A methionine set beside a cluster of isoleucines and leucines marks the binding site on this target, a tail assembly chaperone from a viral metagenome.

Target sequence: MLKIDLDIELEPLLTVTLGGQEYVVTDIRPQDAMDMSQLTGSDIVKLQELLAKVTGAPAETVGALGLRKTRKLIDAILTAIEEEAKAEAEKAKKGQEVRE

Starting design, a 93-residue minibinder: SAEEAREFARRKVDEAKEKIDAAEEKLEEKLEGNEELLEEVEEIADDAKESIEERLGFSPSVLPVLIAFQLAYTAVDMYLVALEAEYEAARRQ

Every structure and binding outcome here is computed, not measured. The binder's third helix lies across that methionine, target Met36, and its nonpolar neighbours. Each variant carries substitutions in the binder and is compared with the parent sequence, the best design so far, which is replaced only when a variant improves on it.

What happens with methionine in place of Leu66 and tyrosine in place of Phe69, both on helix 3?

Result: The pair is predicted to be strongly deleterious. Leu66 rests on target Ile81 and Glu82, and Phe69 fills the nonpolar cluster, but the variant has no reliable placement. Burying a hydroxyl may be costly, though neither substitution is isolated.

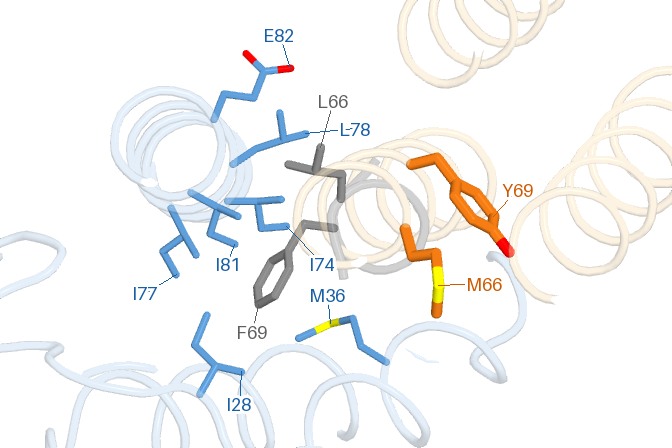
Tyrosine in place of Phe69 and methionine in place of Leu66, overlaid on the parent pose, with old side chains gray, new ones orange and target residues, including Met36 and Ile81, blue. In every panel, a dashed line is a polar contact in that particular model; the text follows the consensus of the predictions, so the two can differ.

How about isoleucine in place of loop residue Phe58, leucine in place of Phe69 and asparagine in place of Ala72?

Result: This is expected to hurt badly, and no dependable complex emerges. Phe58 ordinarily meets target Glu82 and Ala85, while Ala72 tucks against target Met36, Leu47 and Ile74. A polar amide probably suits that greasy recess poorly, and leucine may underfill Phe69's pocket.

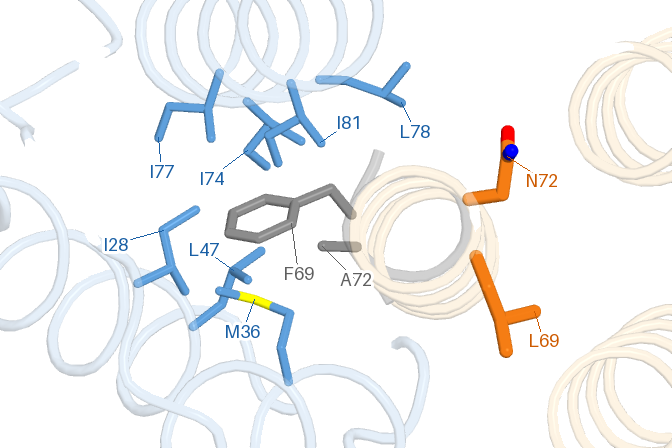
Leucine in place of Phe69 and asparagine in place of Ala72, overlaid on the parent pose near target Met36, Leu47 and Ile74.

What follows from leucine in place of Lys17, isoleucine in place of Tyr73 and methionine in place of Leu80?

Result: The variant is predicted to be beneficial and becomes the parent sequence. Ile73, on helix 3, keeps tyrosine's contacts with target Arg71 and Asp75 and adds target Ile74, plausibly extending the nonpolar core. Position 80 still meets target Leu67, and position 17 has no lasting contact either way. Credit cannot be divided.

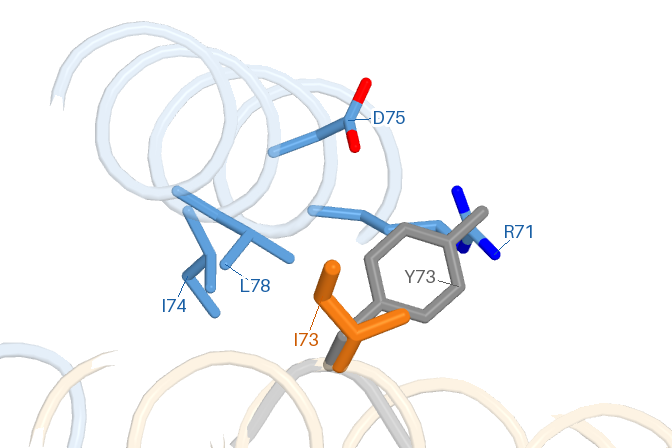
Isoleucine in place of Tyr73, beside target Arg71, Ile74 and Asp75.

How does the binder fare with isoleucine in place of Ala68, phenylalanine in place of Ala72 and leucine in place of Met80?

Result: These are expected to hurt severely. Ala68 lies against target Ala33 and Ser37, Ala72 in its recess and Met80 on target Leu67, whereas the variant cannot be positioned with confidence. Enlarging both alanines may hold helix 3 off the surface.

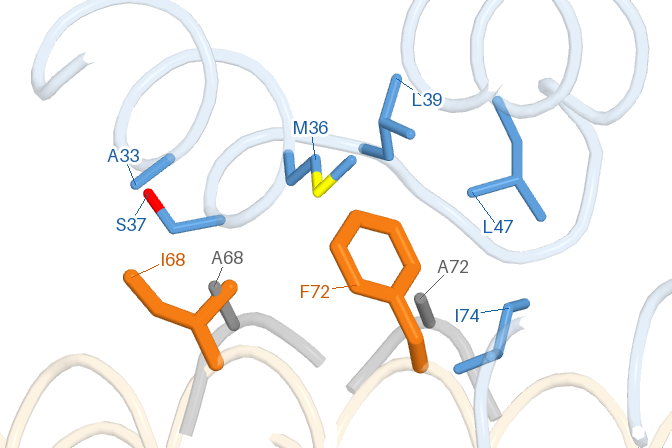
Isoleucine in place of Ala68 and phenylalanine in place of Ala72, near target Ala33, Met36 and Leu47.

What about glutamate in place of Ala23 on helix 1 and lysine in place of Glu54 on helix 2?

Result: The pair is expected to help, and both enter the parent sequence. Where alanine has no stable contact, Glu23 hydrogen-bonds to the backbone of Gly41 in a target loop. That bond is a likely explanation, although the charge reversal at position 54 could contribute without direct contact.

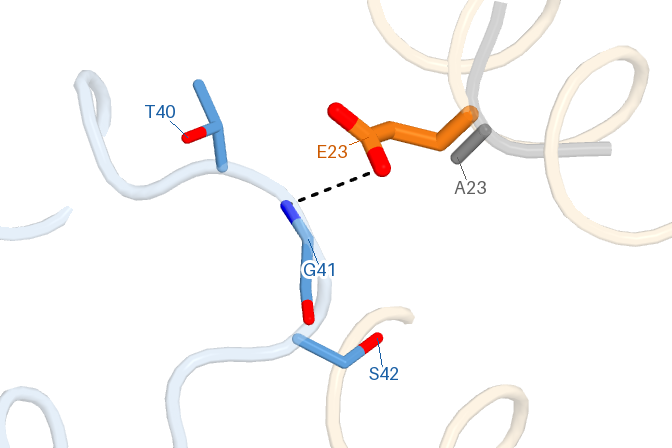
Glutamate in place of Ala23, beside target Thr40, Gly41 and Ser42.

What comes of lysine in place of Glu23 and glycine in place of Ala68?

Result: This variant is predicted to be deleterious. Lysine, whose side chain cannot accept a hydrogen bond, loses the link to target Gly41. Glycine removes the methyl group resting on target Ala33 and Ser37 and may also loosen the helix.

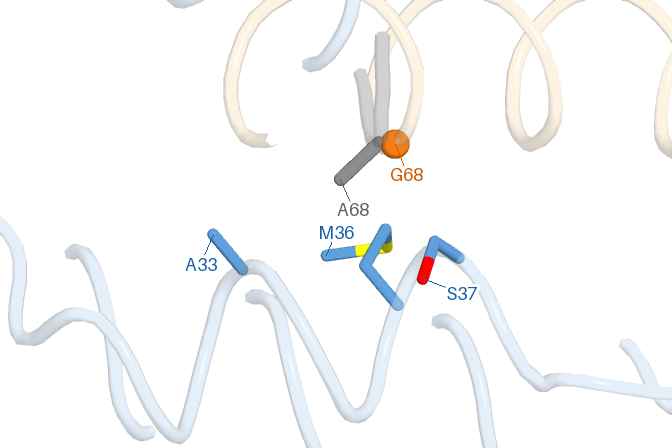
Glycine in place of Ala68, facing target Ala33, Met36 and Ser37.

What is the effect of phenylalanine in place of Lys19 and serine in place of Gln70?

Result: Together they are expected to hurt. Phenylalanine cannot reproduce Lys19's hydrogen bond from helix 1 to the target Leu39 backbone, and Glu23's bond also disappears. Position 70 only grazes target Leu78 either way, so the lost bonds seem the likelier cause.

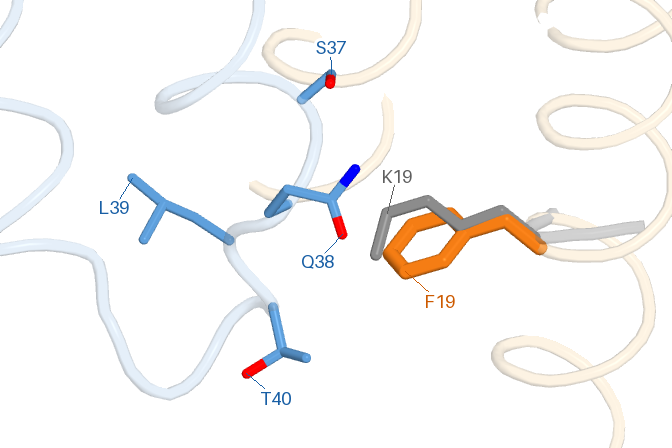
Phenylalanine in place of Lys19, near target Ser37 and Leu39.

What if the binder has phenylalanine in place of Arg55 on helix 2 and isoleucine in place of Phe69?

Result: The combination is predicted to be highly deleterious. Phe55 touches target Ile81 and Glu82 but forfeits arginine's salt bridge to the latter. Ile69 makes no sustained contact and the binder shifts, suggesting that the ring at 69 is an anchor.

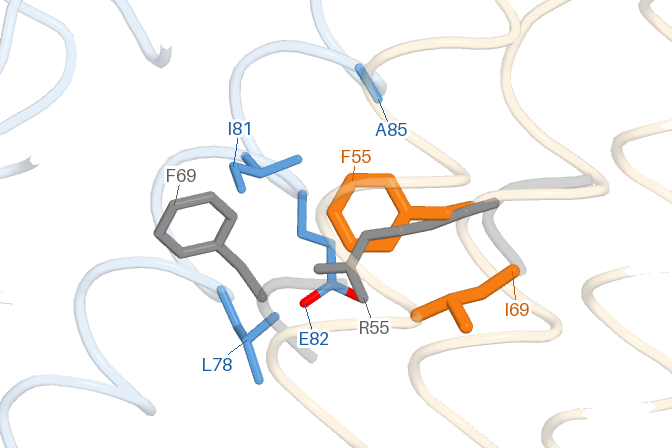
Phenylalanine in place of Arg55 and isoleucine in place of Phe69, near target Leu78 and Glu82, with the parent overlaid on the new pose.

How do alanine in place of Glu23, valine in place of Ala68 and histidine in place of Tyr79 perform?

Result: They are expected to hurt. The bond to target Gly41 goes, and His79 retains target Ile44 and Leu67 but loses Ser42. Val68 trades target Ala33 for Met36, which binder Ala72 then no longer reaches, perhaps through crowding.

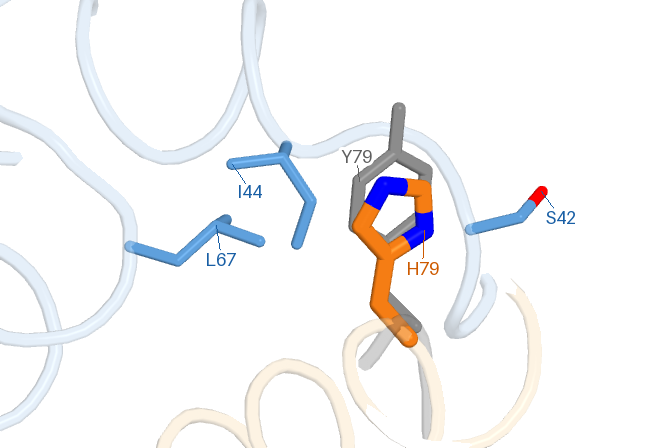
Histidine in place of Tyr79, beside target Ser42, Ile44 and Leu67.

What happens with tyrosine in place of Phe69, phenylalanine in place of Tyr79 and glutamine in place of Leu83?

Result: The set is predicted to be deleterious. Tyr69 stays in the pocket but loses target Ile28, and binder Glu23 loses its bond. Contacts at 79 and 83 are unchanged, so the hydroxyl in a nonpolar pocket is a plausible culprit.

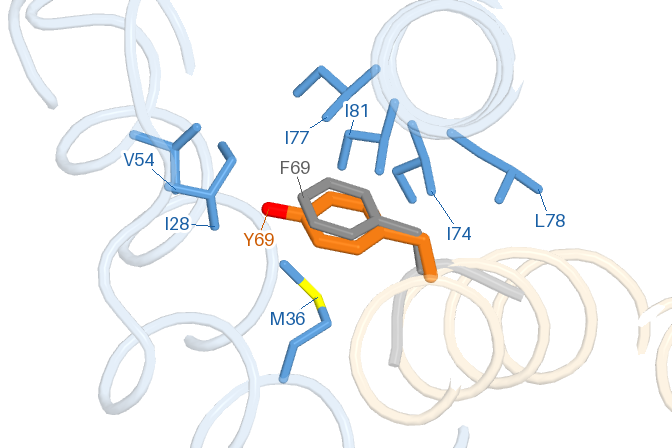
Tyrosine in place of Phe69, among target Ile28, Met36 and Ile77.

What about serine in place of Arg55, alanine in place of Val62 and valine in place of Leu66?

Result: This is predicted to be roughly neutral, and the parent sequence stays. The salt bridge to target Glu82 and Val62's contact with target Ala85 vanish, while Val66 merely brushes target Leu78, Ile81 and Glu82. This edge of the interface appears tolerant of smaller residues.

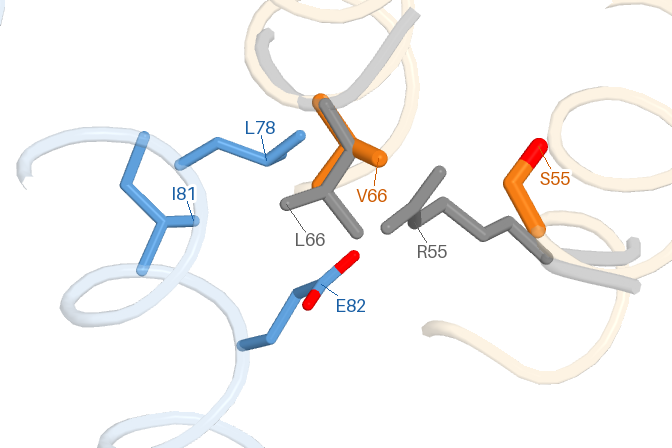
Serine in place of Arg55 and valine in place of Leu66, near target Leu78, Ile81 and Glu82.

How does a variant fare with valine in place of Leu66, tyrosine in place of Leu71 and valine in place of Ala72?

Result: These substitutions are expected to hurt. Val66 holds only target Leu78, Tyr71 gives up target Ser37, and Val72 keeps alanine's partners. Since Val66 also occurs in a neutral variant, added bulk at 71 or 72 is more suspect.

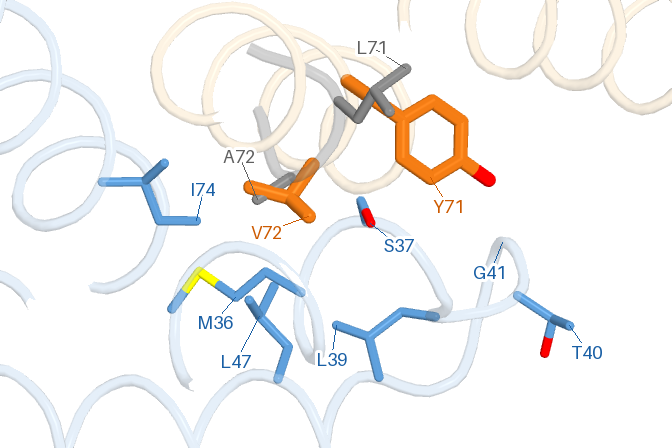
Tyrosine in place of Leu71 and valine in place of Ala72, near target Met36, Ser37 and Leu47.

What follows from lysine in place of Glu23, leucine in place of Lys26 and phenylalanine in place of Ala72?

Result: The variant is predicted to be markedly deleterious. Helix 1 loses both Glu23's bond and Lys26's faint contact with target Gly41. Phe72 exchanges target Met36 for Leu39, and binder Tyr79 leaves target Ile44, as though the ring wedges the surfaces apart.

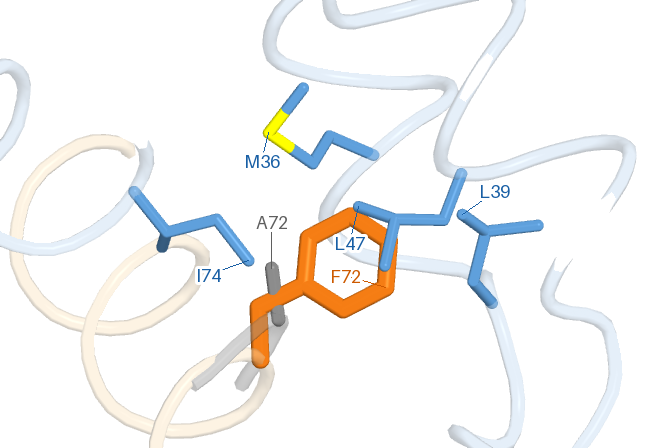
Phenylalanine in place of Ala72, among target Met36, Leu39, Leu47 and Ile74.

What comes of tyrosine in place of Phe69 with threonine in place of Val76?

Result: This is expected to hurt. Tyr69 again loses target Ile28, while Thr76 keeps valine's contact with target Arg71. Every Tyr69 variant so far falls behind, suggesting that the pocket disfavors a hydroxyl, though other substitutions always accompany it.

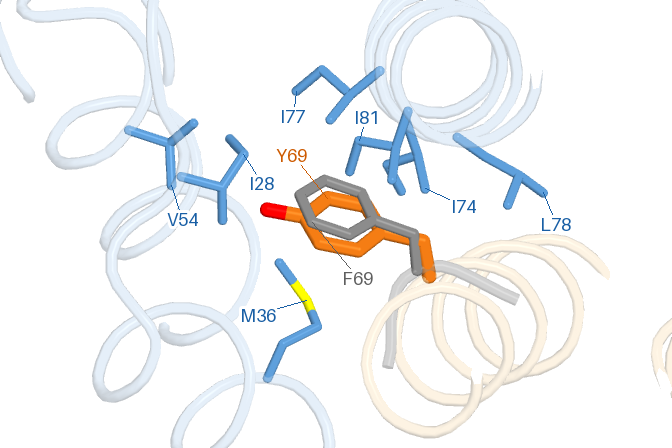
Tyrosine in place of Phe69, near target Ile28, Ile74 and Ile81.

How about isoleucine in place of Phe69, glycine in place of Gln70 and leucine in place of Ala75?

Result: The trio is predicted to be deleterious. Ile69 reaches only target Ala33 and Leu78, and Gly70 may weaken the helix. Leu75 newly meets target Leu39 and Gly41, possibly displacing binder Glu23, whose bond is lost.

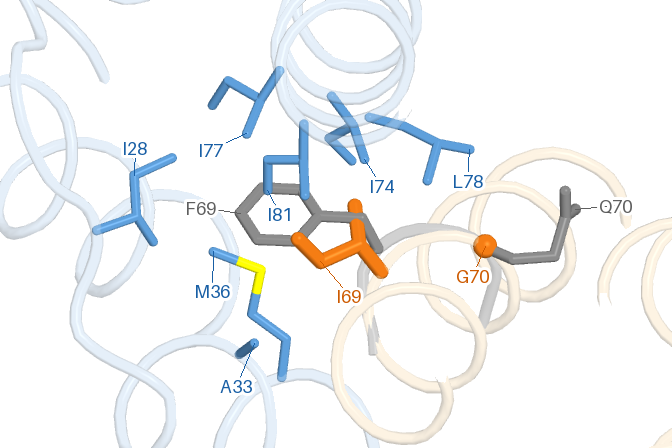
Isoleucine in place of Phe69 and glycine in place of Gln70, near target Ala33, Met36 and Leu78.

What is the effect of phenylalanine in place of Leu66 and leucine in place of Asp77?

Result: The pair is expected to hurt. Leu77 still touches target Arg71 but lacks the charge for aspartate's salt bridge. Phe66 keeps target Leu78 and Ile81 while losing Glu82. Either change could be responsible.

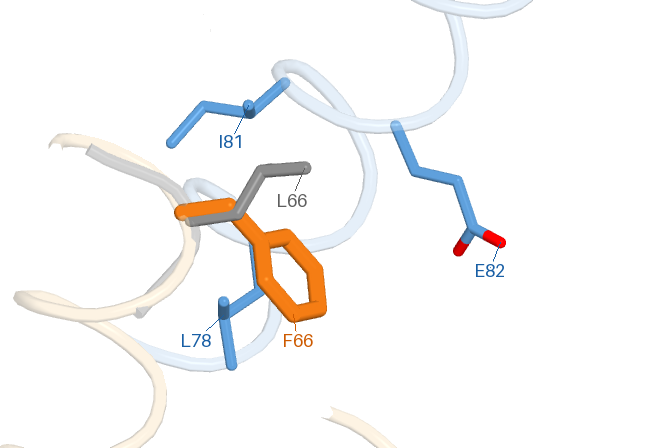
Phenylalanine in place of Leu66, beside target Leu78, Ile81 and Glu82.

What if helix 3 carries tyrosine in place of Ala75 and histidine in place of Val76?

Result: This is predicted to be strongly deleterious. Tyr75 reaches the target loop from Leu39 to Gly41, and His76 hydrogen-bonds to the target Leu67 backbone. Yet Ala72 loses target Leu47 and Ile73 loses target Arg71, so the new contacts seem to come at the expense of the central fit.

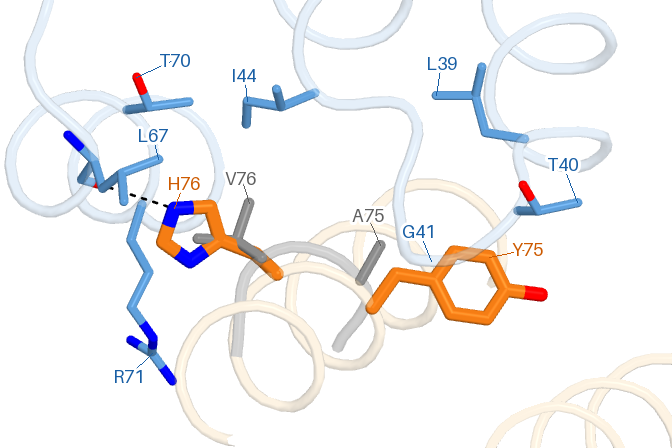
Tyrosine in place of Ala75 and histidine in place of Val76, near target Leu39, Gly41, Leu67 and Arg71.

How do proline in place of Lys19, isoleucine in place of Leu66 and isoleucine in place of Val76 perform?

Result: They are expected to hurt. Ile66 keeps leucine's partners and Ile76 adds target Leu47 and Thr70. Proline, however, removes the bond to target Leu39 and may distort helix 1, plausibly outweighing the extra packing.

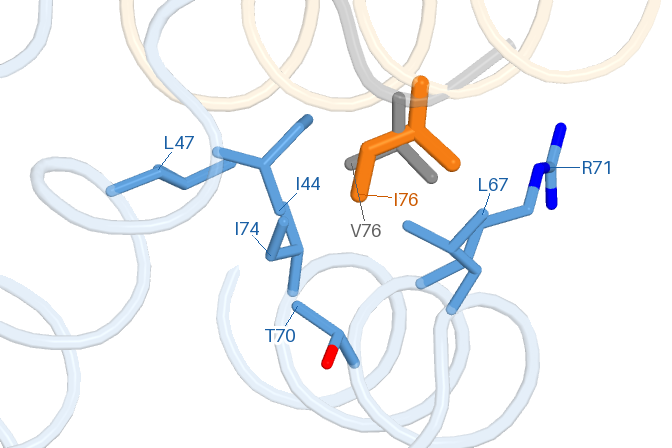
Isoleucine in place of Val76, beside target Leu47, Thr70 and Arg71.

What happens with arginine in place of Lys19, valine in place of Phe69 and glutamate in place of Ala90?

Result: The variant is predicted to be severely deleterious. Arg19 bonds to the backbone of target Ser37 as well as Leu39, but binder Glu23 loses its bond, and position 90 remains uninvolved. Val69 retains only target Leu78, so a vacated pocket is the likeliest cause.

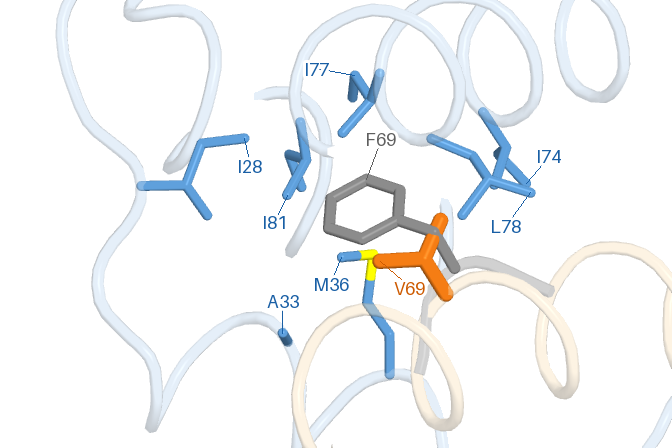
Valine in place of Phe69, near target Ile28, Met36 and Leu78.

The best design overall carries Leu17, Glu23, Lys54, Ile73 and Met80. Its interface is confidently modelled, and it is predicted to bind better than the starting design.

Final sequence: SAEEAREFARRKVDEALEKIDAEEEKLEEKLEGNEELLEEVEEIADDAKESIEKRLGFSPSVLPVLIAFQLAITAVDMYMVALEAEYEAARRQ

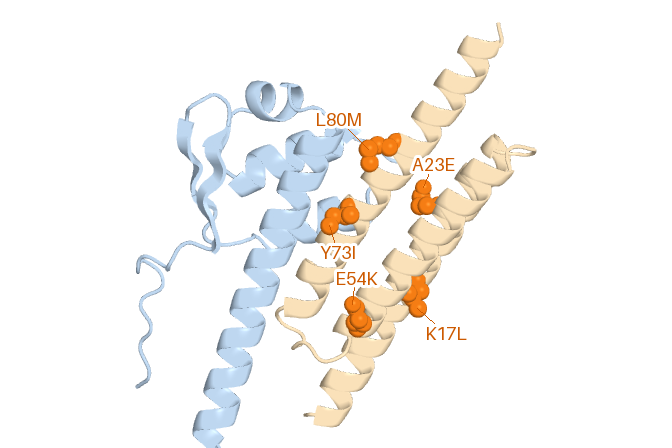
The final complex, with the target pale blue, the binder pale orange and side chains that differ from the start as orange spheres.

The predictions favor a closely seated third helix, although every lesson is inferred from grouped substitutions. At its center they favor phenylalanine at 69 for the pocket around target Ile28, Met36 and Ile74, small alanines at 68, 72 and 75, and isoleucine at 73. Val76 and acidic Asp77 suit target Arg71, while Tyr79 and Met80 cover target Leu67. From helix 1, they favor Lys19 and Glu23 as hydrogen-bond donor and acceptor for the target loop's backbone. Positions 55, 62 and 66 appear to tolerate trimming. The predictions disfavor a hydroxyl or an aliphatic side chain at 69, bulk at the three alanines, and glycine or proline within the contacting helices.